Interviewer: The target is a putative pterin-4-alpha-carbinolamine dehydratase from Vibrionaceae, or possibly one domain of it: MLEQLTCEACSKGAEALNTQQQQRLLAELRDWQICVREGIPQLEKVFVFKNFKLAWAFADQVAHLAEAQFHHPSILLEWGKVTVTWWSHSLKGLHRNDFICAAKCDALQGLDC

The starting minibinder is: GEEEELFEEFKKLVRKYASPEEAEEQIRLFEKYILLLANVLAYFRKFKRGELTEEDVERMRRYFRVTEEIYGPEILKLMEFLERVFKEAQ

Here is the predicted structure of the unmutated complex.
Amino acid sequence: MLEQLTCEACSKGAEALNTQQQQRLLAELRDWQICVREGIPQLEKVFVFKNFKLAWAFADQVAHLAEAQFHHPSILLEWGKVTVTWWSHSLKGLHRNDFICAAKCDALQGLDC
Amino acid sequence: GEEEELFEEFKKLVRKYASPEEAEEQIRLFEKYILLLANVLAYFRKFKRGELTEEDVERMRRYFRVTEEIYGPEILKLMEFLERVFKEAQ
């Protein structure tokens, strides 16, 4: 289970995942999509909540997760939803760490309350 | 509303199966972490209705494991407390 793993430091020789590797890891996630922005693939999901207070609490948990893993996403907080986007800036693409952190975000959703 | 009534019922359950000191300590933790409380109440609602699935249990275990990574070991103790309370209440 990806959410049980810990993000690792990227070595200097690390390469961005190819499309086949991306799709294989994407299949282990729930409702994530790969969006390409300015030629850079990014792993993104919109999380929906009943109100702003719950959305804010979720965004805060994601921020704490990012600090614990020392790997950081974009977090967009809006009323009733949080958009989380993972990508590896140094690689201008996706790394296994992006999928590990995405899986942890899925776990933080719990019973979809 | 329904959520407030559900929380009052949940607090009665916790108070029935734990000492007064342990019950109030755990209730304060639930109030501190509103998303944790929301998830526990969703779980409690399914428990009351006999609608819990193996997937629900697994999702809650994964939730607690990751929240323990970000908030610390007291979250694991809280999970174990809830498992005990729900088992005794069956």
């Amino acid at each position: 289970m990806l959410e049980q793993l810990t993000c690792e430091a990227c070595s200097k020789g690390a390469e961005a995942l190819n499309t086949q590797q991306q799709q294989r890891l994407l299949a282990e996630l729930r409702d994530w999509q790969i969006c390409v922005r300015e030629g850079i693939p990014q792993l993104e999901k919109v999380f929906v909540f009943k109100n702003f207070k719950l959305a804010w609490a979720f965004a805060d948990q994601v921020a704490h997760l990012a600090e614990a893993q020392f790997h950081h996403p974009s977090i967009l907080l809006e009323w009733g939803k949080v958009t989380v986007t993972w990508w590896s800036h140094s690689l201008k693409g996706l790394h296994r760490n992006d999928f590990i952190c995405a899986a942890k975000c899925d776990a933080l959703q719990g019973l979809d309350c | 509303g329904e959520e407030e009534e559900l929380f009052e019922e949940f607090k009665k359950l916790v108070r029935k199966y734990a000492s007064p000191e342990e019950a109030e300590e755990q209730i304060r933790l639930f109030e501190k972490y509103i998303l944790l409380l929301a998830n526990v109440l969703a779980y409690f609602r399914k428990f009351k209705r006999g609608e819990l699935t193996e997937e629900d249990v697994e999702r809650m275990r994964r939730y607690f494991r990751v929240t323990e990574e970000i908030y610390g070991p007291e979250i694991l103790k809280l999970m174990e407390f809830l498992e005990r309370v729900f088992k005794e209440a069956q």

Designer: Every structure and binding outcome here comes from prediction, with nothing measured.

Interviewer: Take the binder swaps Leu35→Thr, Arg65→Gln and Val66→Arg. Leu35 rests on target Ala57, Phe58 and Gln61; Arg65 pairs with target Glu3; Val66 meets target Lys104, Ala107 and Leu108. True or false: predicted binding weakens.

Designer: True, greatly, and no reliable complex emerges. Shrinking a hydrophobic contact, removing a salt bridge and putting a positive charge beside Lys104 could each contribute. The starting design remains our reference.

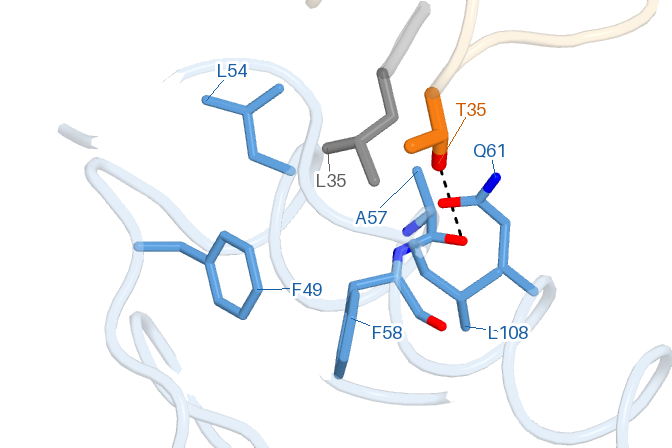
Binder Leu35→Thr near target Ala57, Phe58 and Gln61, with the old side chain gray, the new one orange and target residues blue. Throughout, dashed lines are the polar contacts of just the one model drawn; the text goes by what most predictions agree on, which may be fewer bonds.

Interviewer: Binder Arg59 touches target Leu111 and pairs with Asp112, near the like-charged Arg30. Binder Glu69 pairs with target Lys104. Would Arg59→Asn with Glu69→Arg tighten or loosen the modelled grip?

Designer: Loosen it sharply, leaving the placement uncertain. Both salt bridges would go, and Arg69 may repel Lys104.

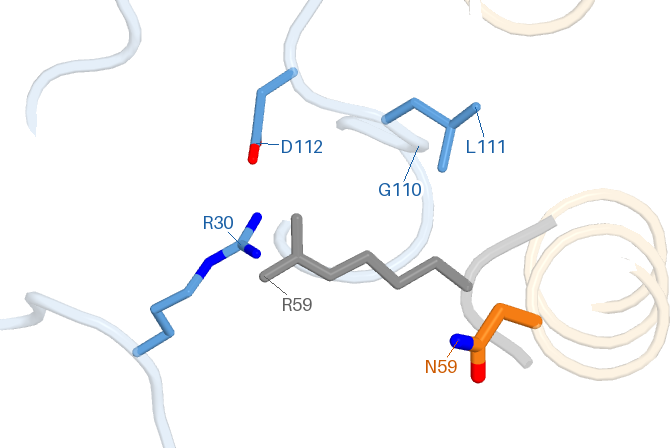
Arg59→Asn near target Arg30, Leu111 and Asp112, with the mutant overlaid on the reference pose.

Interviewer: Does predicted binding survive Glu69→Ala and Ile70→Arg intact? Besides Glu69's salt bridge, that changes an isoleucine lying against target Gln61, His64 and Leu65.

Designer: No, it weakens. Ala69 touches target His64, and Arg70 pairs with target Asp60 but leaves Leu65. The new charge pair apparently cannot repay the lost pairing and hydrophobic contact.

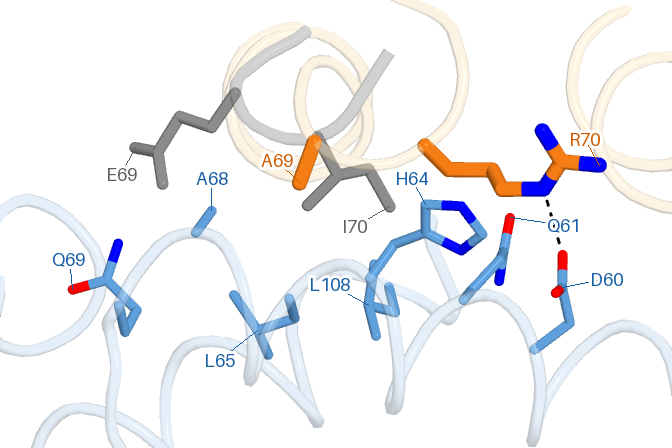
Ile70→Arg and Glu69→Ala near target Asp60, Gln61, His64 and Leu65.

Interviewer: Binder Tyr43, in helix 3, leans on target Leu111. True or false: Tyr43→Phe lowers predicted affinity.

Designer: False; it hardly shifts. Phenylalanine keeps that contact, suggesting the ring suffices in this setting. The reference keeps tyrosine.

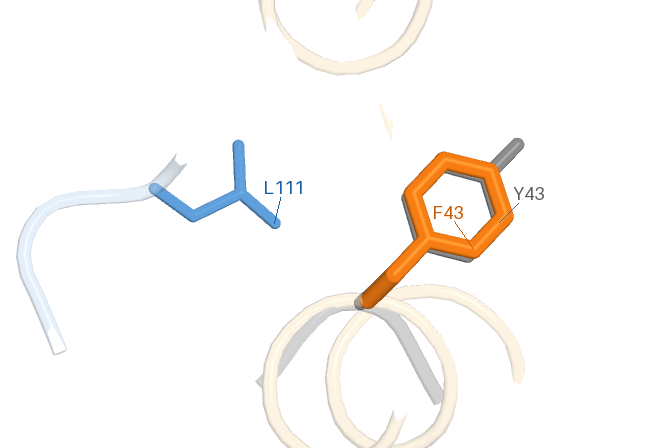
Tyr43→Phe beside target Leu111.

Interviewer: Binder Ile34 touches target Lys53, while Ile70 and Tyr71 cover target Gln61 and His64. Would Ile34→Leu, Ile70→Val and Tyr71→Ile tighten or loosen the computed hold?

Designer: Loosen it badly, with no dependable docking. Shortening two neighbors may leave the target's helix poorly covered, though the three swaps cannot be separated.

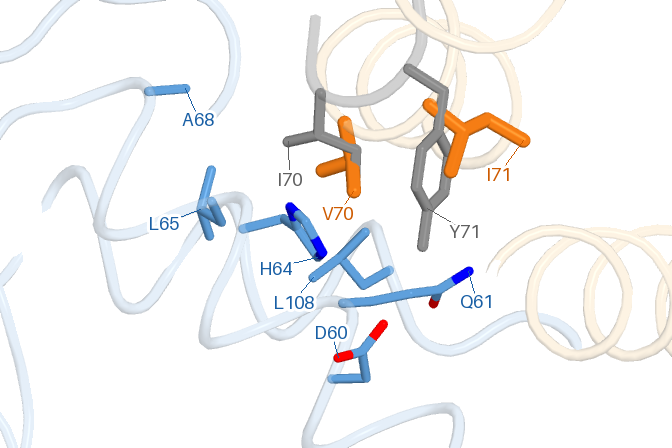
Ile70→Val and Tyr71→Ile near target Gln61, His64 and Leu65.

Interviewer: Now Leu35→Thr, at the target's Ala57 and Phe58 patch, comes with Arg62→Tyr, replacing a salt bridge partner of target Glu3. Does modelled binding survive intact?

Designer: No, it falls steeply, and the model finds no convincing arrangement. Threonine may be too short and polar for that patch, but tyrosine also gives up the charge pair.

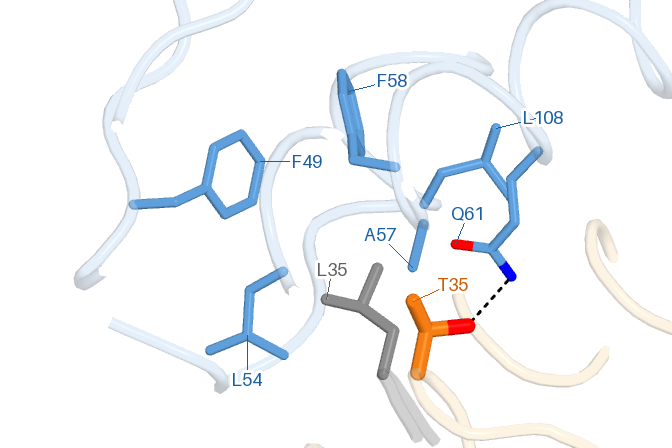
Leu35→Thr near target Ala57, Phe58 and Leu108.

Interviewer: Binder Asn39 hydrogen-bonds to the backbone of target Leu111. Binder Tyr63 hydrogen-bonds to target Gln61 and touches Leu108 and Gly110. True or false: Asn39→Ser with Tyr63→Ile weakens predicted binding.

Designer: True, by a lot, and the complex is poorly defined. Serine might not reach that backbone, and branched isoleucine might fit awkwardly.

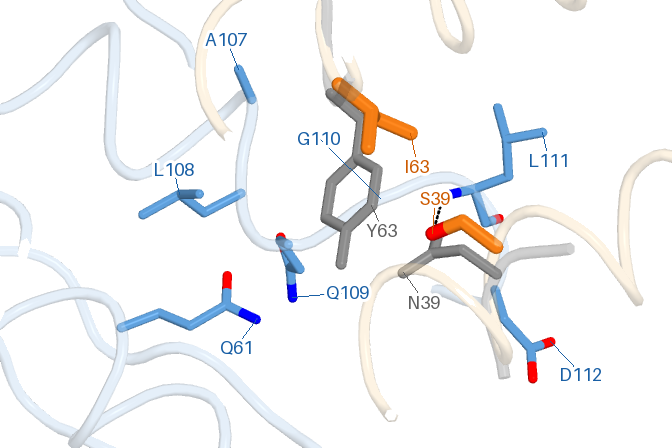
Tyr63→Ile and Asn39→Ser near target Gln61, Leu108, Gly110 and Leu111.

Interviewer: Would Leu35→Phe, Tyr43→Phe and Val66→Asn tighten or loosen the predicted grip? The old residues include contacts with target Phe58, Leu111 and Leu108, respectively.

Designer: Loosen it greatly, without a trustworthy pose. Tyr43→Phe alone is tolerated on this reference, so suspicion falls on bulk at 35 or polarity at 66.

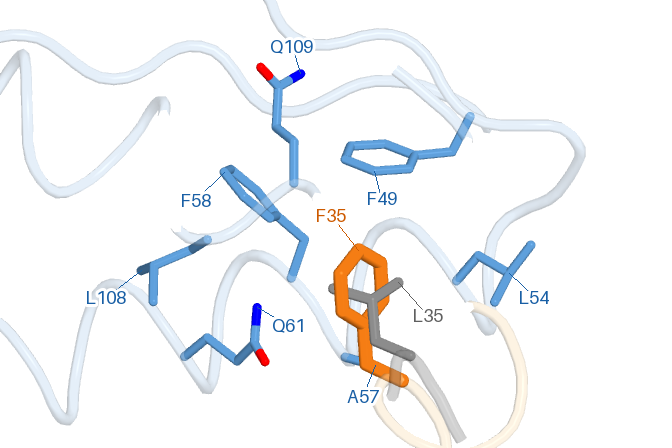
Leu35→Phe near target Phe49, Ala57, Phe58 and Leu108.

Interviewer: Does computed binding survive Tyr63→Ala intact? That removes the helix 4 ring touching target Gln61, Leu108 and Gly110.

Designer: Yes, and it improves. Ala63 only grazes target Ala107 and Gly110, but binder Ala38 now reaches target Leu54, and Asn39 reaches Gly110. Removing the ring may let the surfaces settle together, outweighing its hydrogen bond. This mutant becomes the reference.

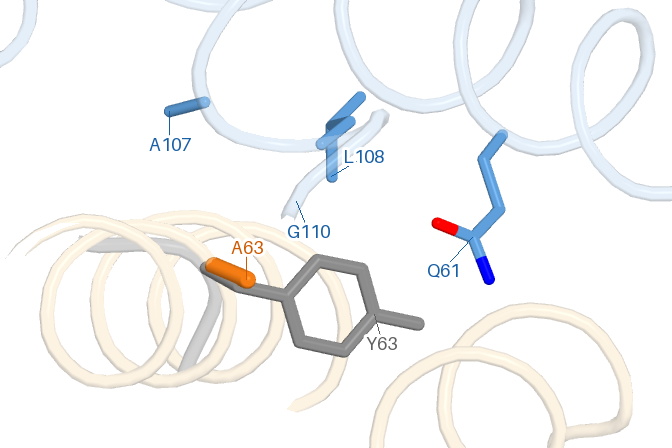
Tyr63→Ala near target Gln61, Ala107, Leu108 and Gly110.

Interviewer: Next come Tyr33→Asp, Arg59→Lys and Thr67→Leu. Tyr33, in a loop, has no lasting target contact; Arg59 sits between target Arg30 and Asp112; Thr67 brushes target Gln61 and Leu108. True or false: predicted binding weakens.

Designer: False, it strengthens. Asp33 hydrogen-bonds to Gln61, and Leu67 settles against Leu108. Lys59 stays on target Leu111, losing both the Asp112 pairing and the closeness to Arg30. Added polar and hydrophobic contact, or less repulsion, could explain it. All three swaps enter the reference.

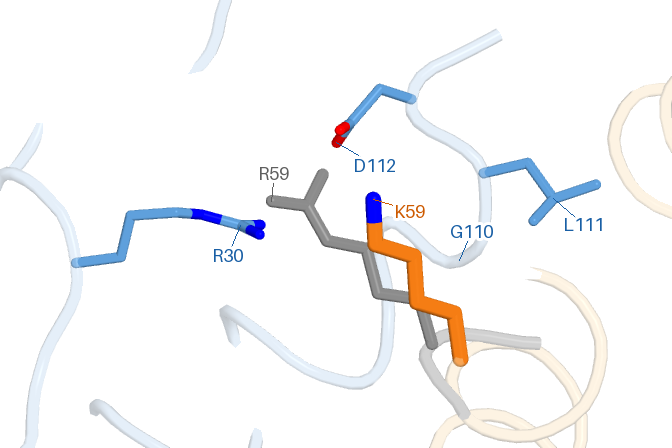
Arg59→Lys near target Arg30, Leu111 and Asp112.

Interviewer: The binder's own Glu3 pairs with target Lys50, and Lys59 lies on target Leu111. Would Glu3→Asp with Lys59→Pro tighten or loosen the modelled grip?

Designer: Loosen it markedly. Asp3 keeps its salt bridge, but Pro59 shifts to target Gly110. Binder Met60 loses Leu111, and Asn39's backbone bond moves from Leu111 to Leu108. Proline probably distorts helix 4.

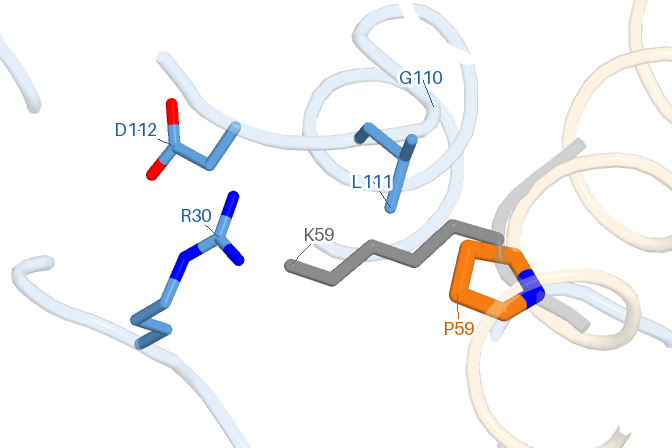
Lys59→Pro near target Gly110, Leu111 and Asp112.

Interviewer: Does predicted binding survive Tyr43→Ile and Ile70→Val intact? Tyr43 covers target Leu111, and Ile70 now spans target Gln61, His64, Leu65 and Leu108.

Designer: No, it drops a long way. Ile43 still meets Leu111, but Val70 loses Gln61 and Leu108. Binder Asp33's bond to Gln61 disappears, as do the Asn39 and Met60 contacts with Leu111. The smaller side chains seem to support the interface less well.

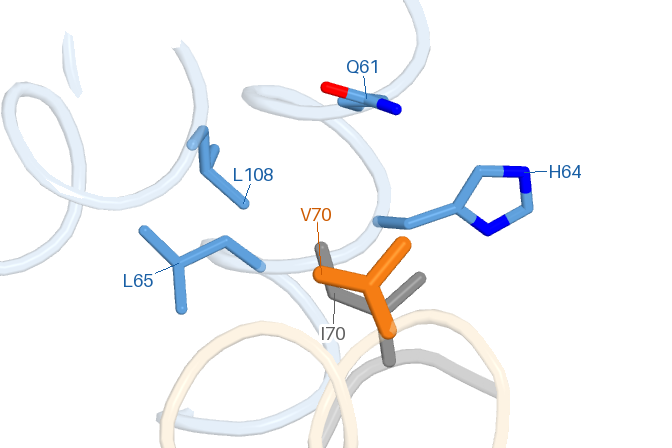
Ile70→Val near target Gln61, His64, Leu65 and Leu108.

Interviewer: Consider Tyr43→Phe alone on the present reference, again at target Leu111. True or false: predicted affinity falls.

Designer: True, this time it does. Phe43 keeps Leu111, and binder Asn39 even adds a backbone bond to target Gln109, so the contacts don't explain it. A swap tolerated in one background can cost in another.

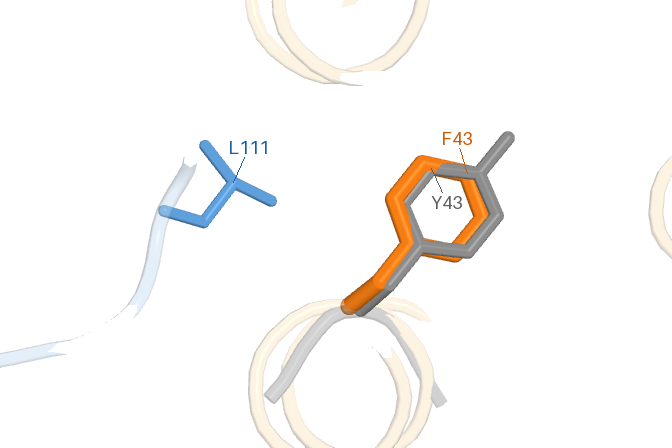
Tyr43→Phe next to target Leu111.

Interviewer: Binder Ile34 now touches target Lys53, Leu54 and Ala57, while Phe86, in helix 5, has no regular target contact. Would Ile34→Ala with Phe86→Tyr tighten or loosen the computed hold?

Designer: Tighten it. Ala34 keeps only Lys53, Tyr86 still makes no lasting contact, and Asn39 gains a backbone bond to target Gln109. That bond also appears in the previous, weaker mutant, so it is insufficient as an explanation. Less bulk may help helix 3 settle, or Tyr86 may act indirectly. Both swaps join the reference.

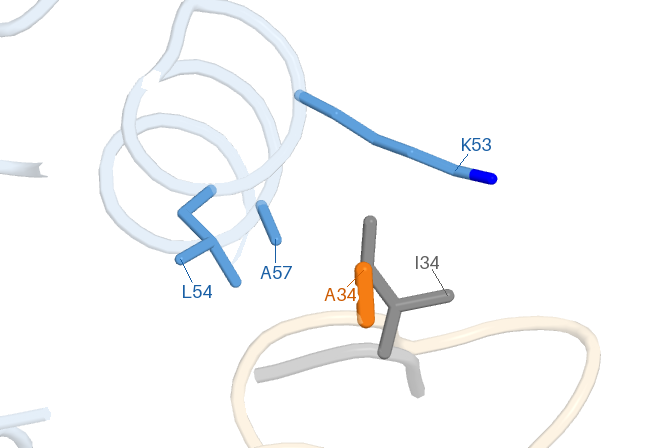
Ile34→Ala near target Lys53, Leu54 and Ala57.

Interviewer: Does modelled binding survive Ala38→His and Glu88→Ala intact? Ala38 sits against target Cys113, and Glu88 has no steady partner on the target.

Designer: No, it weakens. His38 meets target Leu54 instead, and Ala88 gains nothing. Binder Asn39 loses Cys113 and its Leu111 backbone bond, and Met60 loses Leu111. Histidine may crowd the target's tail away.

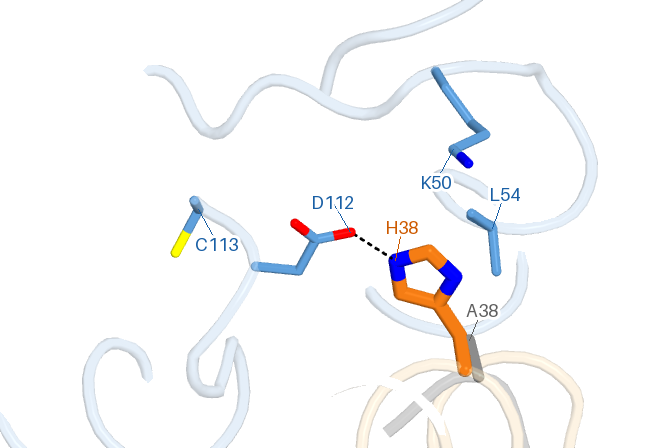
Ala38→His near target Leu54, Asp112 and Cys113.

Interviewer: Binder Leu35 rests on target Ala57 and Phe58. Binder Glu69 pairs with target Lys104 and hydrogen-bonds to target Gln69. True or false: Leu35→Phe with Glu69→Ala weakens predicted binding.

Designer: True, severely. Phe35 reaches further, adding target Phe49, Gln61, Leu108 and Gln109, but Ala69 merely skims target Ala68. Binder Ala38 and Asn39 lose Cys113, and Met60 loses Leu111. The ring may wedge the tail aside while alanine gives up a polar anchor.

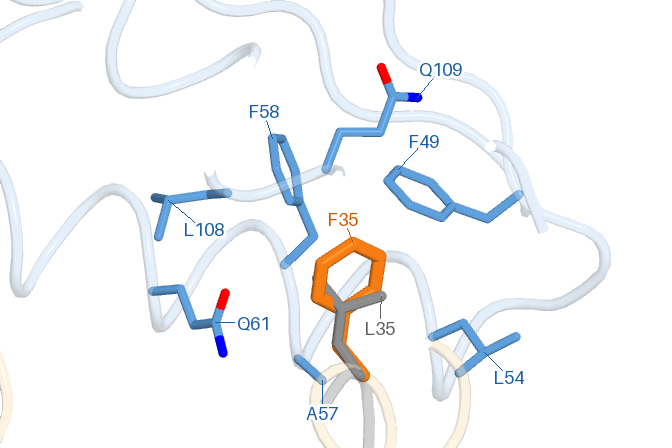
Leu35→Phe among target Phe49, Ala57, Phe58, Gln61, Leu108 and Gln109.

Interviewer: Would Leu36→Phe, Asp56→Glu and Glu69→Leu tighten or loosen the predicted grip? Leu36 just brushes target Gln61, Asp56 touches target Leu111, and Glu69 holds target Lys104.

Designer: Loosen it greatly, and the binder docks differently. Phe36 lands on Lys104, Glu56 has no stable contact, and Leu69 meets target Leu25 and Glu28. Losing the salt bridge may help unseat the original arrangement, though the other swaps could too.

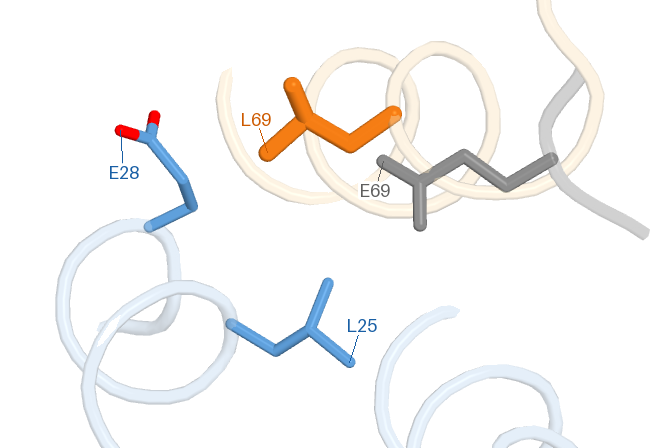
Glu69→Leu near target Leu25 and Glu28, with the reference superimposed on the mutant's pose.

Interviewer: Binder Val66 nestles against target Lys104 and Leu108. Does computed binding survive Val66→Leu intact?

Designer: No, it declines sharply. Leu66 keeps both and adds target Ala107, while binder Leu67 gains target Gln61 and Tyr71 gains His64. Those contacts don't account for the decline; perhaps this spot needs valine's compact shape.

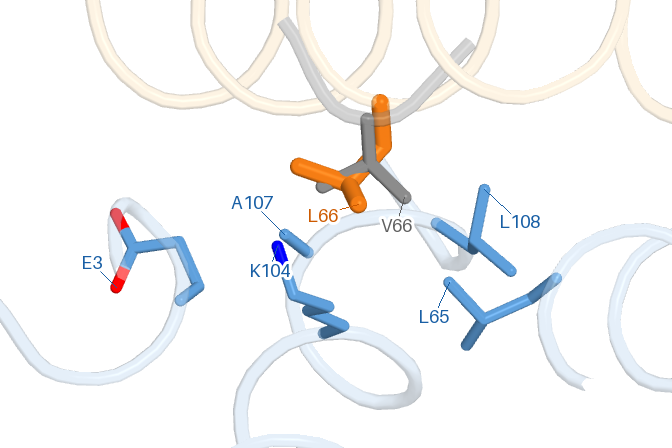
Val66→Leu near target Lys104, Ala107 and Leu108.

Interviewer: Which design comes out best overall?

Designer: The reference carrying Tyr33→Asp, Ile34→Ala, Arg59→Lys, Tyr63→Ala, Thr67→Leu and Phe86→Tyr. Its predicted binding is far better than the start's, with a confidently modelled interface.

Its sequence is: GEEEELFEEFKKLVRKYASPEEAEEQIRLFEKDALLLANVLAYFRKFKRGELTEEDVEKMRRAFRVLEEIYGPEILKLMEFLERVYKEAQ

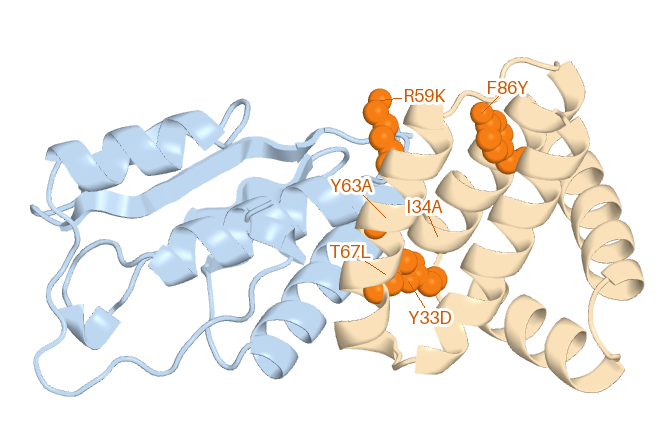
The final complex, with the target pale blue, the binder pale orange and side chains that differ from the start as orange spheres.

Interviewer: So what does this target want from a binder?

Designer: The predictions favor well-fitted hydrophobic side chains on binder helices 3 and 4: Leu35 on target Ala57 and Phe58, Val66 and Leu67 on target Leu108, and Ile70 across target Gln61, His64, Leu65 and Leu108. Target Leu111 is best surrounded by binder Tyr43, Asp56, Lys59 and Met60, with Asn39 bonding to the tail's backbone.

They also favor polar partners around that core: binder Asp33 for target Gln61, Arg62 for target Glu3, and Glu69 for target Lys104 and Gln69. Alanine suits binder position 63, and apparently 34 and 38.

They disfavor proline at 59, extra bulk at 35, 38 or 66, shortening 35 or 70, and giving up the acid at 69. Most of that evidence comes from combined swaps; the gain from Tyr63→Ala and the cost of Val66→Leu each stand alone, and both suggest that fit matters more here than added contact.